# Fitting a minibinder to a PepSY domain protein

The surface we are looking at is a stretch of beta strands and their bordering loops on a PepSY domain-containing protein from Lautropia. It is rich in aspartate and glutamate, with basic residues scattered among them, and a 63-residue minibinder covers it with two helices and nearby loops.

The target: MNRNALHALVAAALLAGAGTSLAADIRDIAASKHVKVSIEQAIDTALKVHPGSIALDADLDGHKDDTMDYDVRVVTTSNHVFKVRIDPITGEVIRDKAQGPRITSAPSLQISLKQAIITAQQQHPGSKALNADFDGARGTPRYVIETLLPTGELRELTIDAQSGQVMEDHPDRADY

The starting binder: VVRVRVNDSILRIEDDNDDSIRFKLRKAIRRVRPPRIFRIGGRVFKNVDNDDLDDLVDAVLEA

This is the structural model for those sequences.
């Protein structure tokens, strides 16, 4: 698997101070771990743990101990948020953590997190979403989806959470 | 407005809703380079990764 190694070689100067090192890490993690559970399946699992809930966000995260998990947050009809951690290889629930009540506009949205993921993957056929985040900004609530193409390119799509329209679609590159 | 110092940069969070605060912090975590230090309302978080996100959100809400 040298696709990410080639990016790492080109990004060696980038890793020494450039903005693509985190994005390269997520690509390497996803490819090398042979993630077997899709983010959609992880979302479905979390929704089954909390029947009637709505998915808020879902992310494939690497952790300090070199483990990798899906974290799916759902909000119940009683406005309580739960973070469900799911093994990306087995699909098993590792942990279900109550986060209590939170202010969220997700119950009023016309487009679900899964619908946004499907839209992003249709925009880039054959891609697999790794992260689906919700930005509840006043006036323009939106989903931000990072989807990995078969070529190894990572795209960032912004999808209007009420209309389902793709607002932005660009390479996933950023620096701090 | 809550000012979050990310290494030597300032991230301004003007939102009061949990979803937008979390989104902005997650994006900052994903893009930050070593030493990965976040300063929020007098609190200091070192070697930040996604495991720290919930605590960072709480720190912004408390600030």
């Amino acid at each position: 698997m040298n696709r990410n190694a080639l990016h790492a070689l080109v990004a060696a100067a980038l890793l020494a101070g450039a903005g693509t090192s985190l994005a390269a890490d997520i690509r390497d993690i996803a490819a090398s771990k042979h993630v077997k559970v899709s983010i959609e399946q992880a979302i479905d699992t979390a929704l089954k743990v909390h029947p009637g809930s709505i998915a808020l966000d879902a992310d494939l995260d690497g952790h300090k101990d070199d483990t990798m998990d899906y974290d799916v947050r759902v909000v119940t009809t009683s406005n309580h948020v739960f973070k469900v951690r799911i093994d990306p290889i087995t699909g098993e629930v590792i942990r279900d953590k109550a986060q209590g009540p939170r202010i969220t506009s997700a119950p009023s949205l016309q487009i679900s997190l899964k619908q946004a993921i499907i839209t992003a993957q249709q925009q880039h056929p054959g891609s697999k979403a790794l992260n689906a985040d919700f930005d509840g900004a006043r006036g323009t609530p939106r989903y931000v989806i990072e989807t990995l193409l078969p070529t190894g390119e990572l795209r960032e799509l912004t999808i209007d959470a009420q209309s389902g329209q793709v607002m932005e679609d660009h390479p996933d590159r950023a620096d701090y | 407005v809550v000012r979050v110092r990310v290494n030597d940069s300032i991230l301004r969070i003007e939102d009061d809703n949990d979803d937008s605060i979390r989104f902005k912090l997650r994006k900052a975590i994903r893009r930050v380079r070593p030493p990965r230090i976040f300063r929020i309302g007098g609190r200091v978080f070192k070697n930040v990764d996604n495991d720290d996100l919930d605590d960072l959100v709480d720190a912004v809400l408390e600030a």

Nothing here is measured: the structures are computed, and each mutation's effect is inferred from how favorable the modelled interface looks. Every mutation is in the binder, and we compare each trial with the running best, initially the starting design.

## 1. Arg31Ser and Arg33Trp

Arg31, in the first helix, forms a salt bridge with target Glu156 and rests against Ala174 and Tyr176. Arg33, in the following loop, only grazes the target. The variant is a far poorer predicted binder, with no reliable placement. Serine may be too short to replace arginine's contacts, though the tryptophan could also be responsible.

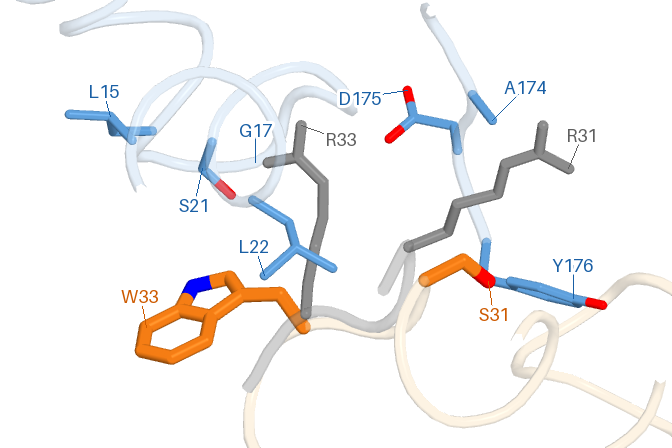
Arg31Ser and Arg33Trp overlaid on the earlier pose near target Leu22 and Tyr176, with old side chains gray, new ones orange and target residues blue. Only one of the repeated predictions is pictured each time, with dashes for its possible hydrogen bonds; the text follows the consensus of the predictions, so the two can differ.

## 2. Asp18Trp, Arg22Trp and Asp51Asn

In the first helix, Asp18 pairs with target Arg102, and Arg22 lies against the like-charged target Arg73. In the second, Asp51 bonds to target His63 and Arg85. We get a poorer predicted binder. The pose moves, both tryptophans lean on Arg73, and Asn51 hydrogen-bonds to Arg85. These contacts may not repay the lost salt bridges.

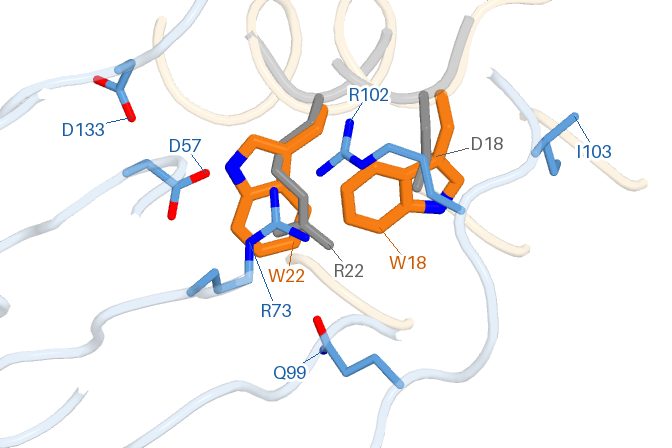
Asp18Trp and Arg22Trp near target Arg73 and Arg102.

## 3. Asp16Met, Asp19Ile and Arg33Trp

Asp19, early in the first helix, hydrogen-bonds to target Thr104 and Ser105 and touches Phe134. Loop residues Asp16 and Arg33 make little contact. This is a much poorer predicted binder, and the model cannot place it confidently. Isoleucine's side chain cannot hydrogen-bond, which is one possible cause among the three mutations.

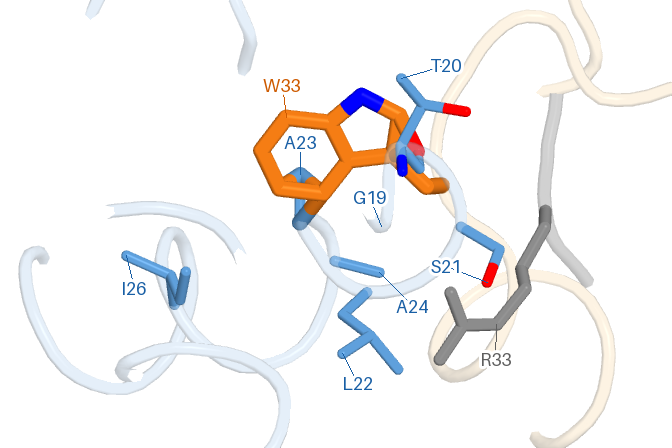
Arg33Trp beside target Ser21, Leu22 and Ala23.

## 4. Asp16Glu, Phe23Tyr and Leu61Trp

Phe23, in the first helix, sits on target Asp133, Phe134, Asp135 and Val144. Neither Asp16 nor Leu61, in the second helix, has a steady partner. The result is a far poorer predicted binder with no dependable pose. Tyrosine's added hydroxyl may not fit the patch, although it isn't tested alone.

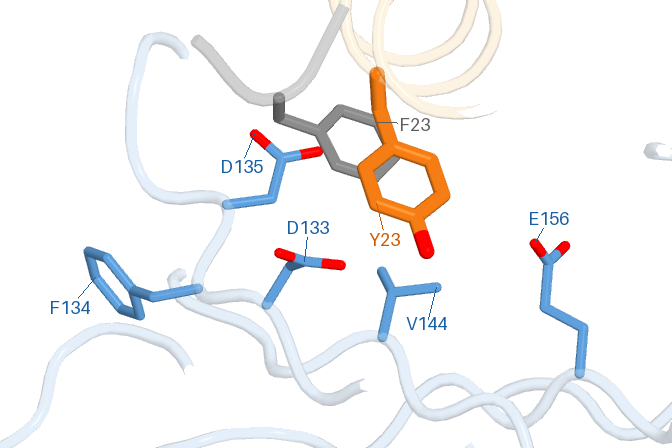
Phe23Tyr near target Phe134 and Val144.

## 5. Lys24Arg and Arg26Lys

Both are in the first helix: Lys24 has no steady contact, while Arg26 bridges to target Asp59, Asp61 and Asp133. As a predicted binder the variant is about level, so we keep the starting design. Arg24 finds no partner, and Lys26 trades Asp61 for target Asp57. Either positive side chain seems to suit this acidic cluster.

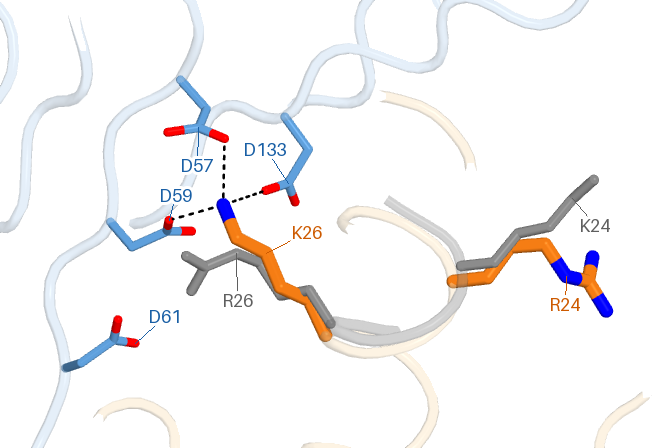
Lys24Arg and Arg26Lys, with target Asp57, Asp59, Asp61 and Asp133.

## 6. Phe23Leu and Arg26Lys

Phe23 covers the patch around target Val144, and Arg26 faces the aspartate cluster. Again the predicted binder is neither better nor poorer, and nothing is carried forward. Leu23 lets go of target Phe134 but keeps Asp133, Asp135 and Val144, while Lys26 pairs as it did before. An aromatic ring appears unnecessary at position 23.

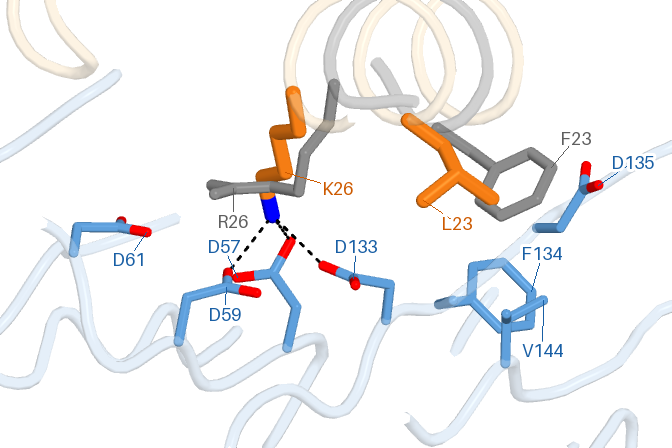
Phe23Leu and Arg26Lys near target Val144, Asp133 and Asp59.

## 7. Arg22Ala and Arg31Tyr

Arg22 leans on target Arg73, and Arg31 pairs with target Glu156. Together the mutations give a poorer predicted binder. Ala22 scarcely reaches Arg73. Tyr31 hydrogen-bonds to target Glu146 and Asp172 and retains Ala174 and Tyr176. Lost packing at 22 or the lost salt bridge at 31 may outweigh any relief from charge repulsion.

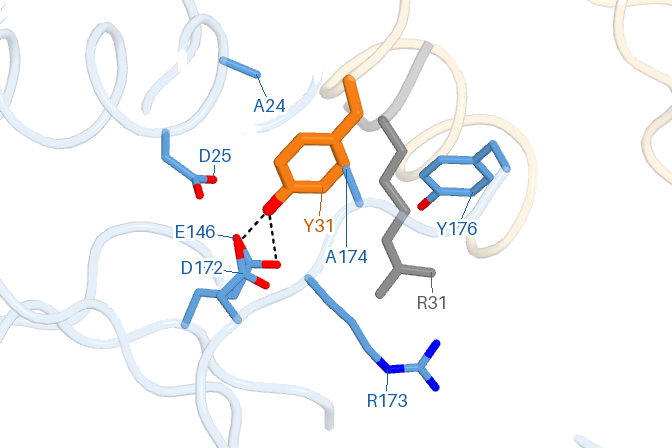
Arg31Tyr among target Glu146, Asp172 and Tyr176.

## 8. Asp19Met, Asp49Ala and Asn50Lys

Asp19 bonds to target Thr104. Where the second helix begins, Asp49 pairs with target Lys64 and Asn50 hydrogen-bonds to target Asp61. What emerges is a much poorer predicted binder, without a trustworthy pose. Removing acids and adding a lysine near Lys64 plausibly spoils the charge match.

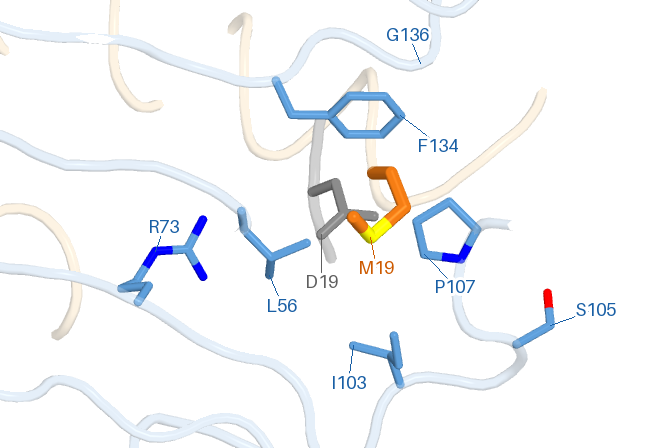
Asp19Met near target Arg73, Ser105 and Phe134.

## 9. Asp19Asn, Arg33Asn and Asp54Leu

Asp19 contacts the target's Thr104 loop, Arg33 is peripheral, and Asp54, in the second helix, bonds to target Lys83 and Gln99. This too is a far poorer predicted binder that cannot be placed reliably. Leucine cannot make Asp54's polar bonds. Replacing Asp19 also keeps coinciding with large losses, which hints that its charge matters, though other mutations always come along.

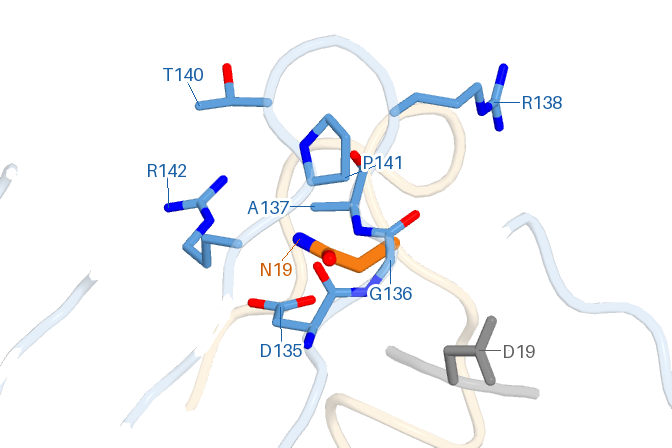
Asp19Asn overlaid on the earlier pose, near target Gly136 and Arg138.

## 10. Asp15Glu and Asn17Gln

In the loop before the first helix, Asp15 brushes target Ala137 and Asn17 hydrogen-bonds to the backbone of target Gly136. Lengthening both yields a poorer predicted binder. The pose shifts, Glu15 has no steady partner, and Gln17 gives up Gly136 and just reaches target Arg138. Short side chains may fit this turn more closely.

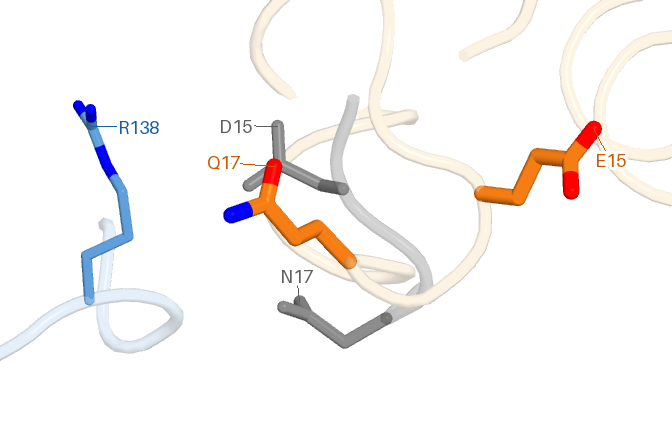
Asp15Glu and Asn17Gln with target Arg138, the old binder superposed on the new pose.

## 11. Asn17Asp, Phe23Leu and Lys24Arg

Asn17 holds the backbone of target Gly136, Phe23 covers the Val144 patch, and Lys24 is unpaired. This combination is a better predicted binder and becomes the running best, with all three mutations carried forward.

In a shifted pose, Asp17 keeps the Gly136 bond and packs there, despite the like-charged target Asp135 nearby. Leu23 stays on its patch, Arg24 grazes target Tyr176, and binder Asp19 leaves target Thr104 and pairs with Arg73. Leu23 and Arg24 each appeared in an unchanged result, so Asp17 is a candidate for the gain, but the combination may be what counts.

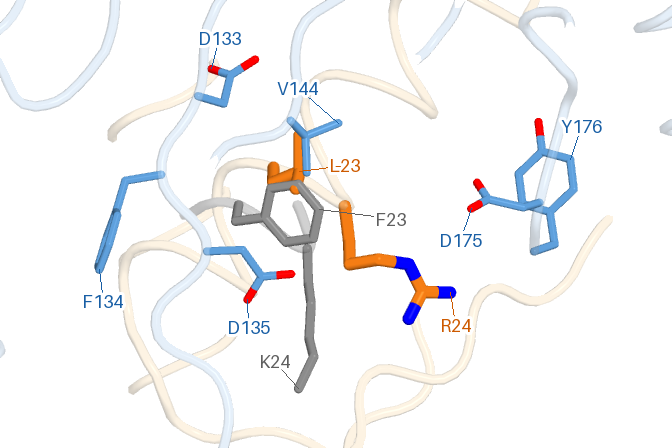
Phe23Leu and Lys24Arg near target Val144 and Tyr176.

## 12. Arg31Gln and Asn47Lys

Arg31 now bridges to target Glu146 and Asp172, while loop residue Asn47 touches target Lys64 and bonds to it through the backbone. The pair makes a much poorer predicted binder, with no convincing pose. Glutamine gives up the salt bridges, and Lys47 would put one positive charge beside another; either could hurt.

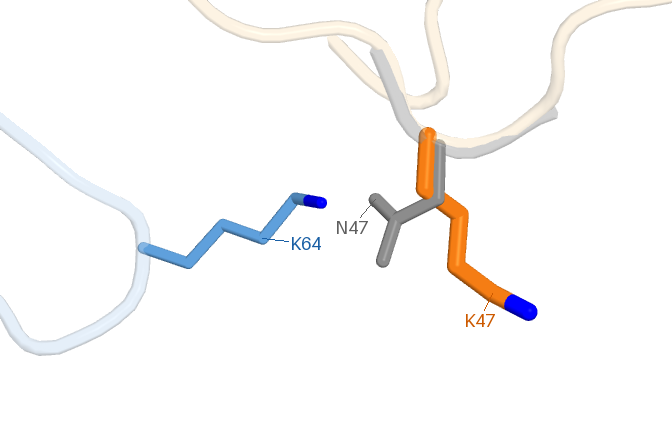
Asn47Lys overlaid on the earlier pose beside target Lys64.

## 13. Leu23Tyr and Arg24Trp

Leu23 rests on target Asp133, Asp135 and Val144, and Arg24 only skims target Tyr176. We are left with a far poorer predicted binder and no reliable placement. Tyr23 has now accompanied such a loss with different partners. Since phenylalanine is tolerated, we might suspect the hydroxyl, although Trp24 adds bulk of its own.

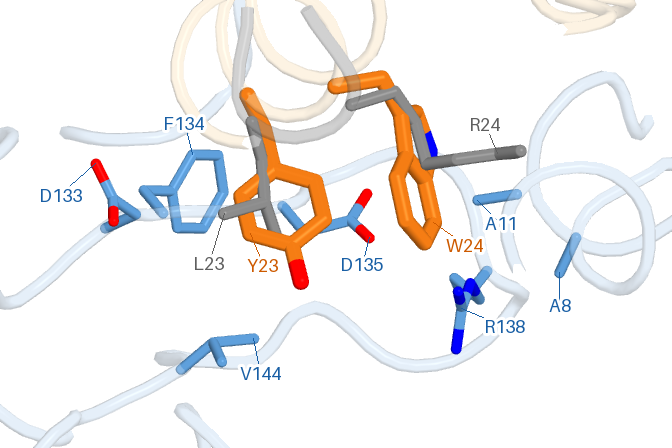
Leu23Tyr and Arg24Trp, with target Asp133, Asp135 and Val144.

## 14. Arg22Tyr and Arg31Gln

Arg22 lies against target Arg73, and Arg31 pairs with target Glu146 and Asp172. The variant is a poorer predicted binder by a wide margin. In its altered pose, Tyr22 hydrogen-bonds to Arg73, but Gln31 leaves the acids for target Leu15. Binder Arg30 also loses target Asn131. The cost probably lies at this end of the helix.

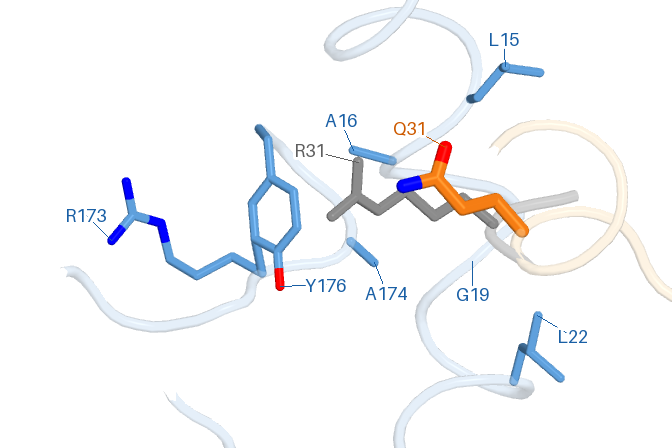
Arg31Gln near target Leu15, Ala174 and Tyr176.

## 15. Asp18Tyr and Ser20Lys

Asp18 now lacks a steady partner, while Ser20, in the first helix, hydrogen-bonds to target Asp135. This gives a much poorer predicted binder that the model cannot position with confidence. Lysine complements aspartate in charge, but it may be too long for a spot that serine fits. The tyrosine's share is unknown.

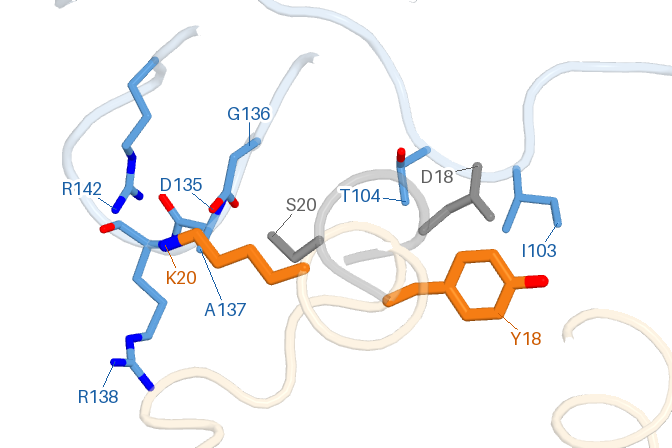
Asp18Tyr and Ser20Lys overlaid on the earlier pose near target Thr104 and Asp135.

## 16. Arg26Lys and Arg31His

Arg26 bridges to target Asp57, Asp59 and Asp133, close to the positive Arg73. Arg31 pairs with target Glu146 and Asp172. Here we have a better predicted binder, and both mutations join the running best.

Lys26 keeps the salt bridges without crowding Arg73. His31 hydrogen-bonds to Asp172 and settles against target Arg173 and Ala174. As the pose shifts, binder Arg24 and Lys27 engage target Asp175. A compact polar ring may help seat the target's tail, though His31 is never tried without Lys26.

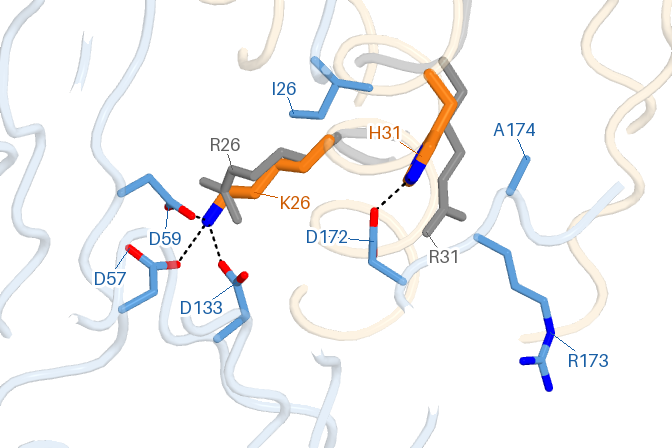
Arg26Lys and Arg31His near target Asp59, Asp133 and Asp172.

## 17. Lys27Asn and Arg33Thr

Lys27, in the first helix, bridges to target Glu156 and Asp175, whereas Arg33 lightly touches target Ser21 and Asp25. The outcome is a far poorer predicted binder. The pose moves, Asn27 only brushes target Tyr176, Thr33 has no steady contact, and binder Arg30 loses target Glu146. Removing a long, positive side chain from between the acids is the likeliest cause.

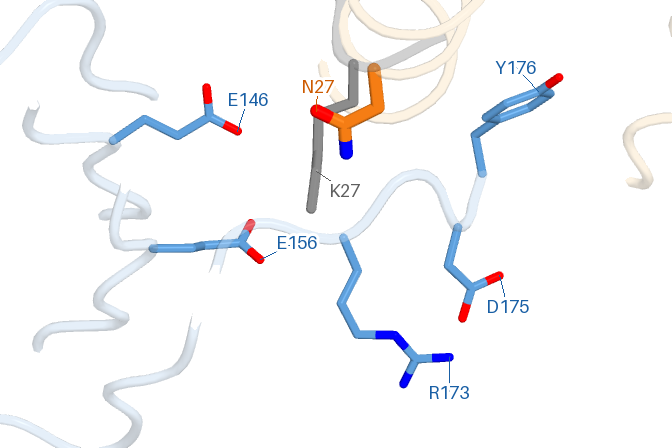
Lys27Asn near target Glu156, Asp175 and Tyr176.

## 18. Arg24Lys, Asp54Gly and Leu61Met

Arg24 pairs with target Asp175, Asp54 hydrogen-bonds to target Gln99, and Leu61 just reaches target Ile103. These yield a much poorer predicted binder. None of the new residues holds a steady contact, and binder Asp49 loses its salt bridge to target Lys64. Glycine may also loosen the second helix, but we cannot separate the effects.

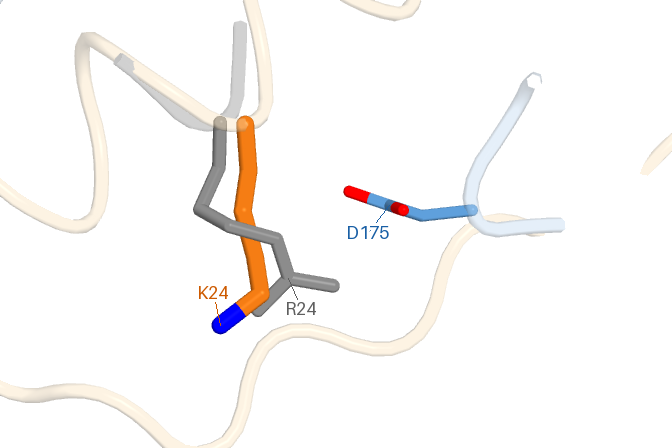
Arg24Lys beside target Asp175.

## 19. Asp18Glu and Asn50Ser

Asp18 grazes target Ile103 and Thr104. Asn50 rests on target Asp61 and hydrogen-bonds to the backbone of Gly62. The variant is a better predicted binder and becomes the running best.

Glu18 remains peripheral, while Ser50 keeps those contacts and adds a hydrogen bond to target His63. The small hydroxyl may suit this turn, though neither mutation is isolated. Binder Ala28 and His31 gain contact with target Tyr176, and Arg24's bridge to target Asp175 disappears, so that bridge seems dispensable.

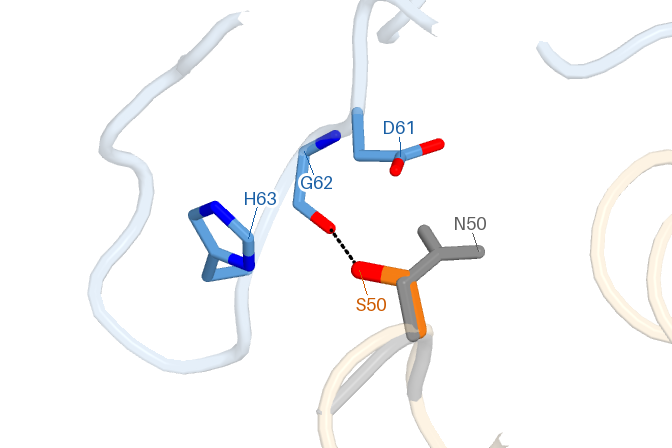
Asn50Ser beside target Asp61, Gly62 and His63.

## What this target wants

The best design overall comes from trial 19: VVRVRVNDSILRIEDDDEDSIRLRLKKAIRHVRPPRIFRIGGRVFKNVDSDDLDDLVDAVLEA

It carries Asn17Asp, Asp18Glu, Phe23Leu, Lys24Arg, Arg26Lys, Arg31His and Asn50Ser. It is a far better predicted binder than the start, and its interface is modelled with confidence.

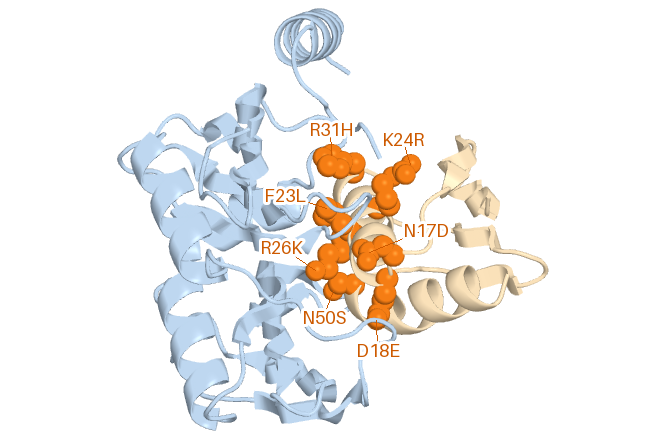
The final complex, with the target pale blue, the binder pale orange and the changed side chains as orange spheres.

The predictions favor a positive face on the binder's first helix: Lys26 against target Asp57, Asp59 and Asp133, Lys27 against target Glu156 and Asp175, and Arg30 against target Asp59, Asp133 and Glu146. Beside these they favor leucine or phenylalanine at 23 over target Val144, and histidine at 31 against the target's tail. At the start of that helix, short polar residues at 17 and 20 meet the target's Gly136 loop, and Asp19 meets target Arg73 and Arg102.

In the second helix, the favored pattern is serine at 50, with aspartates at 51, 52 and 54 facing target Arg85, Lys64 and Lys83, respectively.

The predictions discourage tyrosine at 23, lysine at 20, serine or glutamine at 31, longer side chains at 15 and 17, and removing the charge at 19, 27 or 54. Each of those came with other mutations, so treat them as cautions. Overall, the models favor matching the target's local charges with side chains of the length each site allows.